# A nanobody against a helical patch of Dps

A proline, exposed on a helix beside a phenylalanine, formed the most distinctive feature of this binding site. The target was Dps, the bacterial DNA starvation/stationary phase protection protein, and the binder was a nanobody. All structures and binding outcomes described here were predicted by computation, and none was measured in an assay.

Target sequence: MTRATVKSSVPNVAVRTSTPSALNETSRERIVAALNERLAEGIDLHSQVKVAHWNVKGPGFPTLHPLFETFATALAQWNDELAERAVILGGTACGTTRIAARTSRLAELPLEVQRDVELAELLIARFDAFSEGLRDTRLMAEESGDIDTADLLTGILQQHEKHGWFLRATLGV

Starting nanobody: EVQLVESGGGLVQAGGSLRLSCVASGITIDNRWLAWYRQPPGNERDWVATIRLGETYYADSVKGRFTVSRDNAKNTLYLQMNSLEPEDTATYYCWDYSNLIWGQGTLVTVSS

A model of the two together, with the target as the first chain:
């Protein structure tokens, strides 16, 4: 048995040795594990943004309700991109809700907080945590020589930071 | 490239009416969250109205006087403004939530 072991909060995601790639097996396994951690956070954040979209109340509803839908739509697309990159590298996309629940490092969204400003502030904190994870994975990909994964993450990060900026601007912060 | 272009602004006396248009290009508007905002002179942009499909929402200050609508065939968003008051004086902007873009604005001046 020639299986490499990668320590991660997601399931052990050995990569196929027959996958065409310029990266060695160990590097691909590290990157796949990190991509699955971001996928878990992306799935979690998508759910939290949808919950906020459904529950938001207050004078900001006509603004925040559609803005949260835009954010959720983008997260769904980014989750697809994260998952597929992991598979392209020879790994498995680990994106079921139970995996996301035990793997995501994002704080739980308190369901009783429904006022527009407070709810948006909670999402800002989660956006920042997701951005930090994306930056960490990008650094790992760069250090491993996986520039294509780093480029993917840069694109996601730039758009996610723009969404965070618009959310802050909407609140006046 | 997505672009929103407003038109229909102008000078009108209090109690009058105007219809603003926002022509979109680079997107189709029929399934999108679109909005009108306005910026009174020397003030921040204020939300006016939002539309998606059959759902419309209005700021309290314009409810009953303004109607947002769309014509999918012309890819155009409208704002019908009735019973205009001097407080409605502002530059009016079209907004697309999906692409997070503004139009250039059209000035409405309501004289007393």
């Amino acid at each position: 048995m020639t299986r490499a072991t990668v320590k991660s909060s997601v399931p052990n995601v050995a990569v196929r040795t027959s996958t065409p790639s310029a990266l060695n097996e160990t590097s691909r396994e590290r990157i796949v594990a990190a991509l699955n951690e971001r996928l878990a956070e992306g799935i979690d954040l998508h759910s939290q943004v949808k919950v906020a979209h459904w529950n938001v109340k207050g004078p900001g509803f006509p603004t925040l309700h559609p803005l949260f839908e835009t954010f959720a739509t983008a997260l769904a697309q980014w989750n697809d991109e994260l998952a597929e990159r992991a598979v392209i590298l020879g790994g498995t996309a680990c994106g079921t809700t139970r995996i996301a629940a035990r793997t995501s490092r994002l704080a739980e969204l308190p369901l009783e907080v429904q006022r527009d400003v407070e709810l948006a502030e909670l999402l800002i904190a989660r956006f920042d945590a997701f951005s930090e994870g994306l930056r960490d994975t990008r650094l790992m990909a760069e250090e491993s020589g996986d520039i294509d994964t780093a480029d993917l993450l840069t694109g996601i990060l730039q758009q996610h930071e723009k969404h965070g900026w618009f959310l802050r601007a909407t609140l006046g912060v | 490239e997505v672009q929103l272009v407003e038109s229909g602004g102008g000078l009108v006396q209090a109690g009058g009416s105007l219809r603003l248009s926002c022509v979109a290009s680079g997107i189709t508007i029929d399934n999108r969250w679109l909005a009108w905002y306005r910026q009174p002179p020397g003030n921040e942009r204020d939300w006016v109205a939002t539309i998606r499909l059959g759902e419309t929402y209005y700021a309290d200050s314009v409810k009953g006087r303004f109607t947002v609508s769309r014509d999918n065939a012309k890819n155009t968003l409208y704002l019908q403004m009735n019973s205009l008051e001097p407080e409605d004086t502002a530059t009016y902007y079209c907004w697309d939530y999906s692409n997070l873009i503004w139009g250039q604005g059209t000035l409405v001046t309501v004289s007393s």

Residues are numbered sequentially along each chain, without an antibody numbering scheme. The proline, target P62, lay against nanobody W47 in the framework and Y57 in the CDR2 loop, while nanobody T50 hydrogen-bonded to its backbone. Framework Y37 hydrogen-bonded to target T63, and W33 in CDR1 covered target H65 and P66. In CDR3, Y97 lay along the same helix, while W95 and L100 reached target F166.

Each candidate carried one or more swaps in the nanobody and was compared with the parent sequence, meaning the best design up to that point.

## CDR3 and the helix face around target P66

The first candidate carried Y97N. The tyrosine had rested against target T63, P66 and L67, with its backbone hydrogen-bonded to target T70. Predicted binding deteriorated after this swap, and the parent sequence was kept. The candidate could not be placed reliably on the target, but a plausible explanation was that a small polar amide could not replace a broad ring on this largely nonpolar surface.

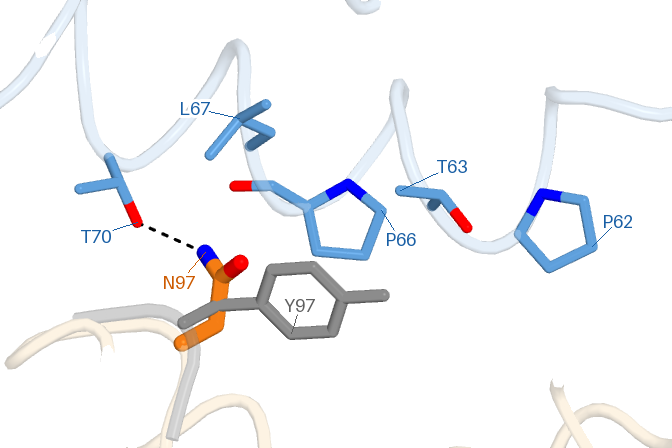
Y97N is shown with the old side chain in gray, the new one in orange, and target P62, T63, P66, L67 and T70 in blue. Dashes in these pictures mark polar contacts in a single prediction; the text goes by what most predictions agree on, which may be fewer bonds.

The next candidate combined Y97S, N99S and L100F. In the parent, Y97 covered the helix face, N99 grazed target K162, and L100 leaned on target F166. According to the prediction, this variant bound far worse, and it was discarded. No dependable model of the complex emerged. Loss of the ring at 97 may again have mattered, although the other swaps could have contributed.

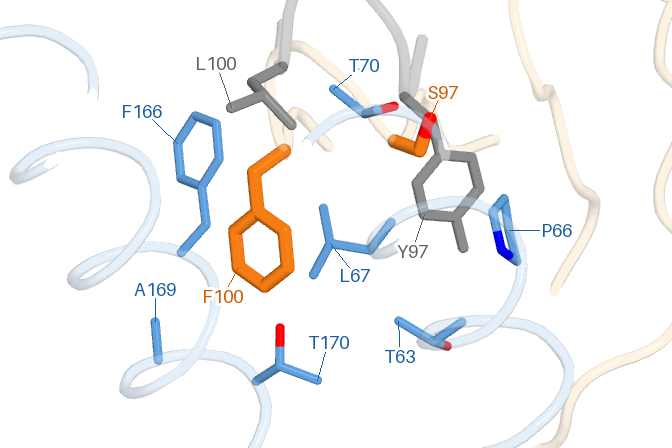
Y97S and L100F are shown near target T63, P66, L67, T70 and F166.

R52K, Y97F and S98A were then examined together. R52 had no persistent partner, Y97 lay against target T63, P66 and L67, and S98 only brushed target T70. Predicted binding was enhanced, and this candidate became the parent sequence.

The new K52 formed a salt bridge with target E69. F97 kept the tyrosine's packing and backbone hydrogen bond, A98 still brushed target T70, and nanobody Y37 lost its hydrogen bond to target T63. Both the charge pairing and the removal of a hydroxyl from a nonpolar contact could have helped, but this comparison did not separate them.

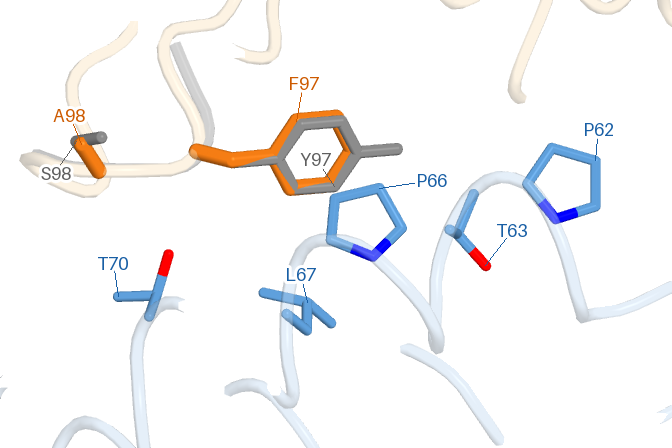
Y97F and S98A are shown beside target P62, T63, P66, L67 and T70.

## The loops surrounding target P62 and P66

Another candidate carried T50A, Y57F and F97W. T50 had hydrogen-bonded to the backbone of target P62, Y57 had covered target F61 and P62, and F97 had occupied the helix face. Computed binding deteriorated sharply, so the parent was retained. The binding arrangement was uncertain. Alanine lacks threonine's hydrogen-bonding hydroxyl, phenylalanine lacks tyrosine's, and tryptophan needs extra room, so any of the swaps could have been costly.

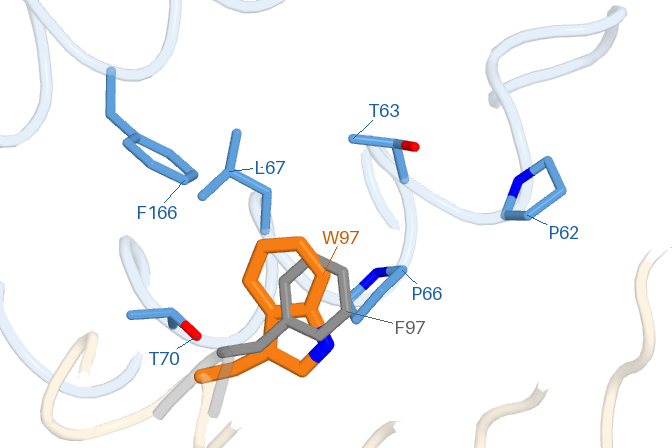
F97W is shown with target P62, T63, P66, L67, T70 and F166.

In CDR1, N31G replaced an asparagine that made no lasting contact with Dps. The variant was predicted to bind about as well as the parent sequence and was not carried forward. Glycine found no steady partner either, suggesting that this side chain contributed little to the interface.

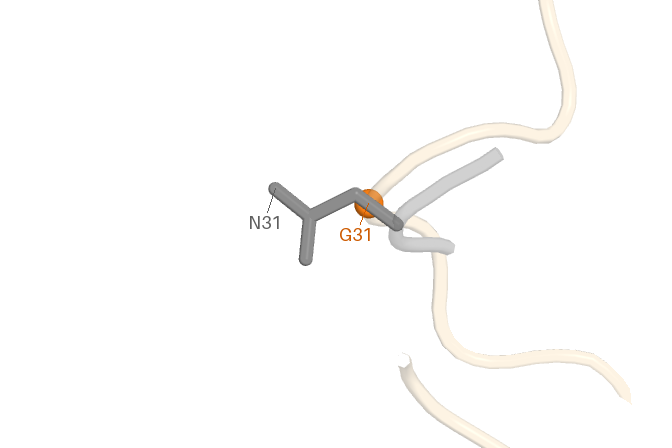
N31G is shown with no target residue close enough to be drawn.

Y57N, F97L and L100A were examined next. The old side chains had met the target at F61 and P62, around P66, and at F166, respectively. Modelled binding was greatly diminished, and the parent stood. No trustworthy placement was obtained. Since each swap shrank a packing residue, a combined loss of nonpolar surface was a reasonable inference.

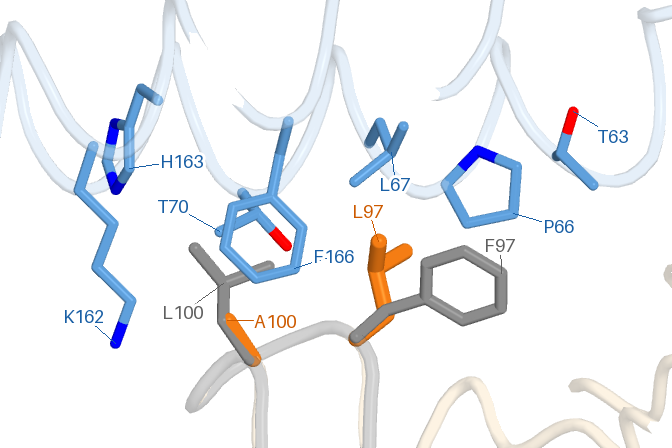
F97L and L100A are laid onto the earlier design's pose, near target T63, P66, L67, T70 and F166.

The same positions received Y57R, F97Y and L100I, again altering the contacts with target F61 and P62, the helix face, and target F166. Predicted binding deteriorated greatly, and the swaps were dropped. The complex was too uncertain for its contacts to be read. These side chains remained fairly large, so charge, polarity or branching may have mattered as well as size.

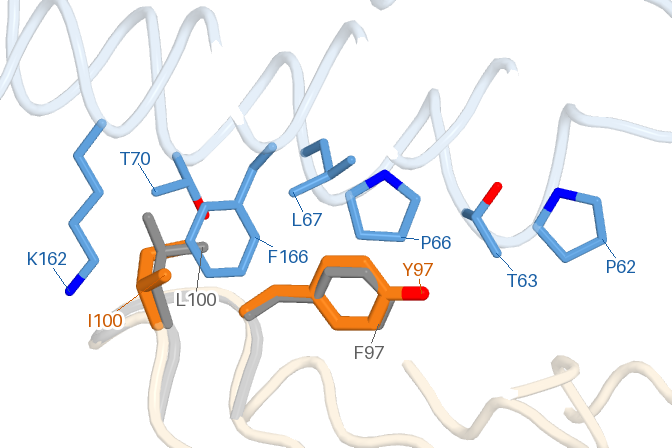
F97Y and L100I are laid onto the earlier design's pose, near target P62, T63, P66, L67, T70 and F166.

In CDR2, L53D replaced a leucine that had no stable contact with the target. According to the prediction, this variant bound better, and it became the new parent sequence. D53 made no stable contact either, and the salt bridge between nanobody K52 and target E69 disappeared. The contacts did not explain the gain, although they suggested that the bridge was dispensable.

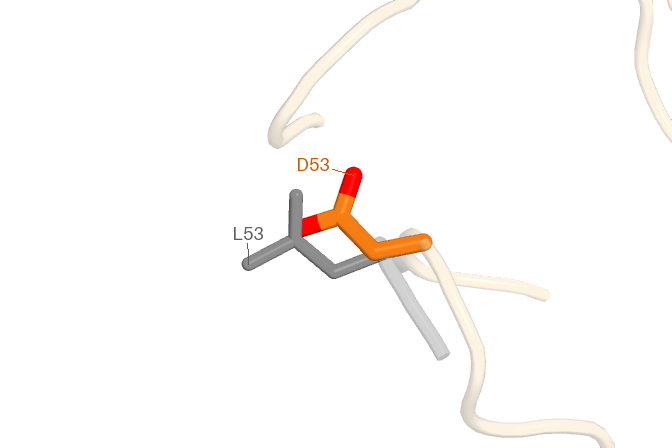
L53D is shown with no target residue near enough to appear.

F97Y, A98G and L100I were examined in this new background. F97 had covered target T63, P66 and L67, A98 had skimmed target T70, and L100 now rested on target T70 as well as F166. Predicted binding was much diminished, leaving the parent in place. The candidate had no well-defined position on Dps. The added hydroxyl, glycine's flexibility and isoleucine's branching near the backbone were all possible causes.

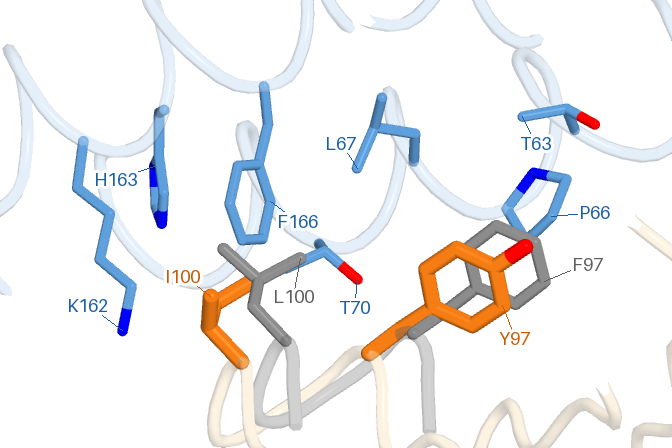
F97Y and L100I are shown with target T63, P66, L67, T70, K162, H163 and F166.

## The aromatic contacts at nanobody positions 57 and 97

The single swap Y57K replaced the ring that lay against target F61 and P62. Computed binding deteriorated steeply, and tyrosine was kept. Lysine made only glancing contact with target F61. Nanobody W47 lost the packing on target T63 that it had in the parent, and nanobody T50 lost its bond to target P62, although nanobody Y37 regained its bond to target T63. Aromatic rings pack well against both phenylalanine and proline, so a flexible, charged chain probably gave poorer support to this whole end of the interface.

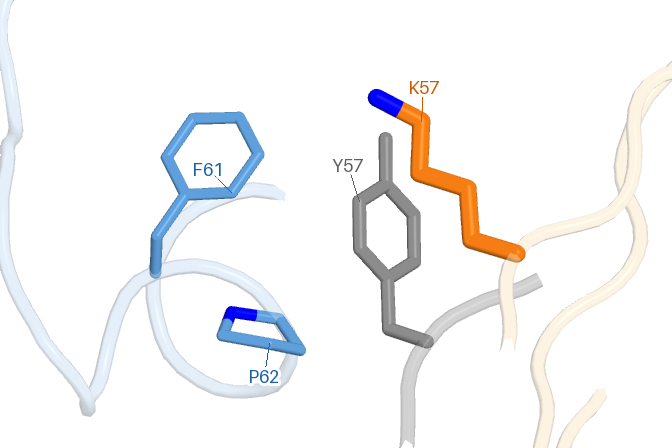
Y57K is shown beside target F61 and P62.

F97W, also made alone, enlarged the ring resting on target T63, P66 and L67. The variant was predicted to bind far worse than the parent sequence and was set aside. Tryptophan preserved the local packing and the backbone bond to target T70. Elsewhere, however, nanobody W47 lost contact with target T63, and nanobody T50 and Y57 lost their hold on target P62. The larger ring apparently fitted at the expense of other contacts, perhaps by shifting the nanobody on the helix.

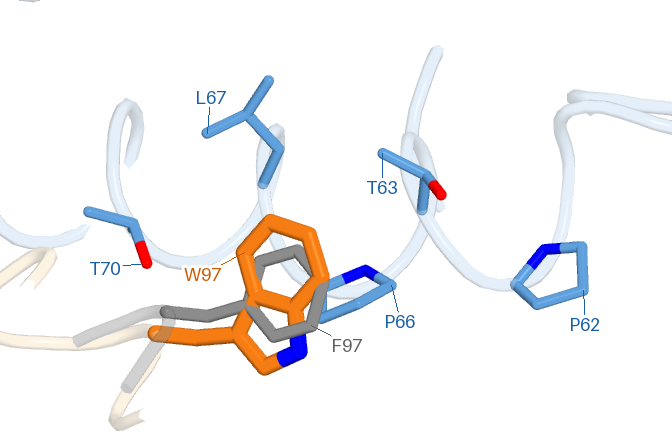
F97W is shown against target P62, T63, P66, L67 and T70.

T50I, Y57R and F97W were examined together, changing the hydrogen-bond partner of target P62, the ring on target F61 and P62, and the ring on the helix face. Expected binding was severely diminished, and the parent was unchanged. No reliable arrangement was found. F97W alone had been costly in this parent, so the result said little about the other two swaps.

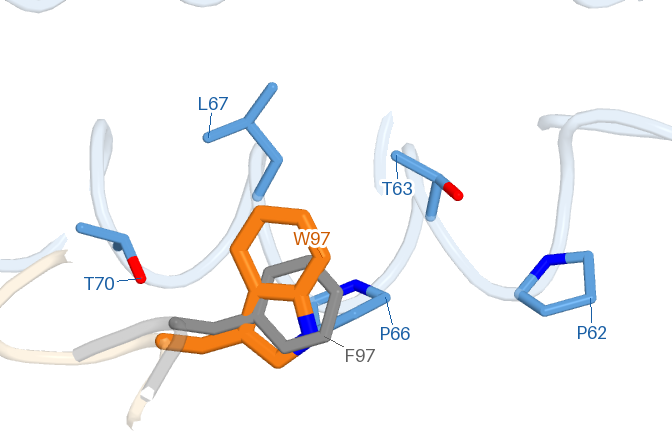
F97W is shown amid target P62, T63, P66, L67 and T70.

## The edge near target E69 and the adjoining helix face

A further candidate carried K52R, E55K and T56L in CDR2. K52 by now touched target E69 only lightly, while E55 and T56 had no consistent partners. Predicted binding deteriorated greatly, and none of the swaps was kept. The modelled complex was unreliable, and the parent's sparse contacts here did not account for so large a loss. A change in the loop's charge or shape was one possibility.

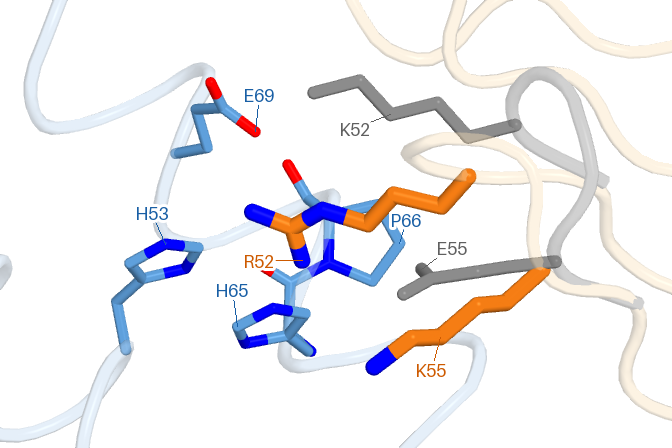
K52R and E55K are laid onto the earlier design's pose, near target H53, H65, P66 and E69.

F97Y alone returned a hydroxyl to the ring lying on target T63, P66 and L67. According to the prediction, this variant bound far worse than the parent sequence, so phenylalanine stayed. Tyrosine made the same local contacts, but nanobody W47 no longer packed against target T63. The hydroxyl may have been awkward to accommodate or costly to remove from water. This comparison isolated a preference for phenylalanine and suggested that Y97F had contributed to the earlier gain.

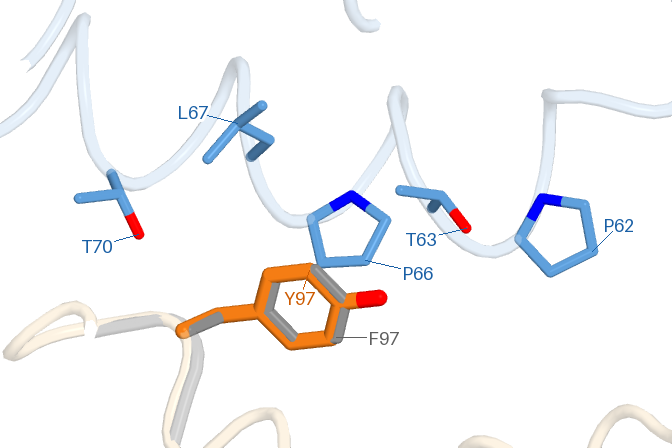
F97Y is shown beside target P62, T63, P66, L67 and T70.

W33Y, T56I and F97Y were then examined. W33 had covered target H65 and P66 and, in this parent, hydrogen-bonded to target E69. T56 had no regular contact, and F97 lay on the helix face. Modelled binding was strongly diminished, and the parent was retained.

Y33 packed against target H65, P66 and E69 and hydrogen-bonded to that histidine. I56 remained without a steady partner, and Y97 kept the local contacts. Nanobody Y37 and E55 gained hydrogen bonds to target T63 and H65, respectively, while nanobody W47 lost target T63 and nanobody T50 lost its bond to target P62. The new hydrogen bonds evidently did not compensate, and F97Y alone might have explained the decline.

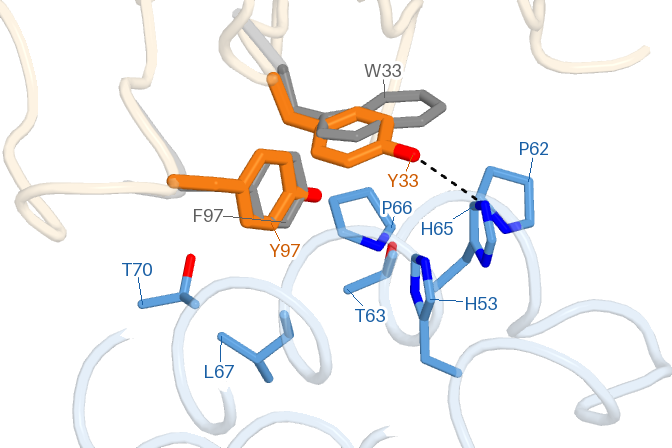
F97Y and W33Y are shown with target H53, P62, T63, H65, P66, L67 and T70.

Y57Q, W95T and F97V replaced the rings that met the target at F61 and P62, at F166, and around P66. Predicted binding deteriorated sharply, and the candidate was discarded. It could not be positioned with confidence. Removing so much aromatic surface probably left too little to pack against the helices, though no single swap could be blamed.

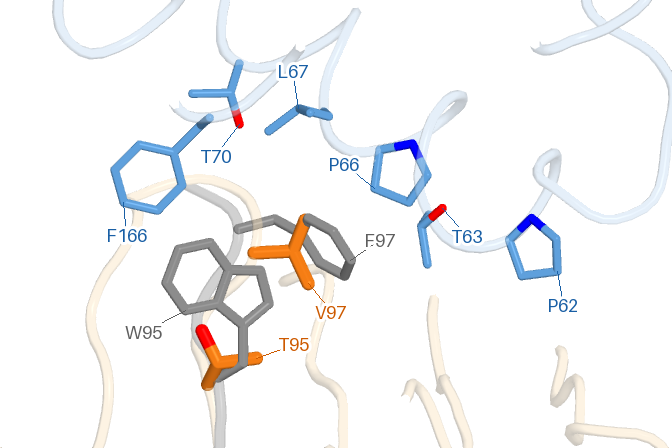
F97V and W95T are laid onto the earlier design's pose, near target P62, T63, P66, L67, T70 and F166.

## The whole interface

The best design overall carried R52K, L53D, Y97F and S98A. It was predicted to bind far better than the starting nanobody, and its interface was modelled with moderate confidence.

Final nanobody: EVQLVESGGGLVQAGGSLRLSCVASGITIDNRWLAWYRQPPGNERDWVATIKDGETYYADSVKGRFTVSRDNAKNTLYLQMNSLEPEDTATYYCWDFANLIWGQGTLVTVSS

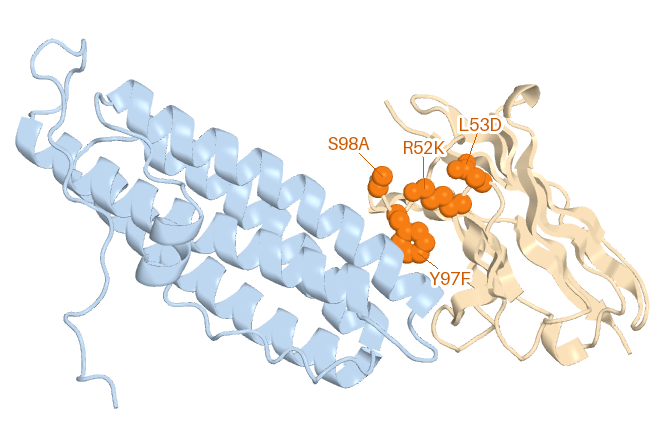
The final complex is shown with Dps in pale blue, the nanobody in pale orange, and the side chains that differ from the start as orange spheres.

The predictions favored a binder that laid aromatic rings over the helical surface around target P62 and P66. The clearest preferences were for phenylalanine at nanobody position 97, against target T63, P66 and L67, and for tyrosine over lysine at 57, against target F61 and P62. Nanobody W47 and the hydrogen-bonding T50 completed the grip on target P62. Nanobody W33 engaged target H65, P66 and E69, while nanobody W95 and L100 supplied nonpolar surface for target F166. These supporting residues were never changed singly, so their requirements were less certain. Outside the direct contacts, aspartate was favored over leucine at nanobody position 53.

The predictions argued against enlarging the ring at 97, giving it a hydroxyl or replacing it with a small polar group, and against a flexible positive side chain at 57. They favored keeping the packing and backbone hydrogen bond around target P62 and T63 over gaining polar contacts at their expense.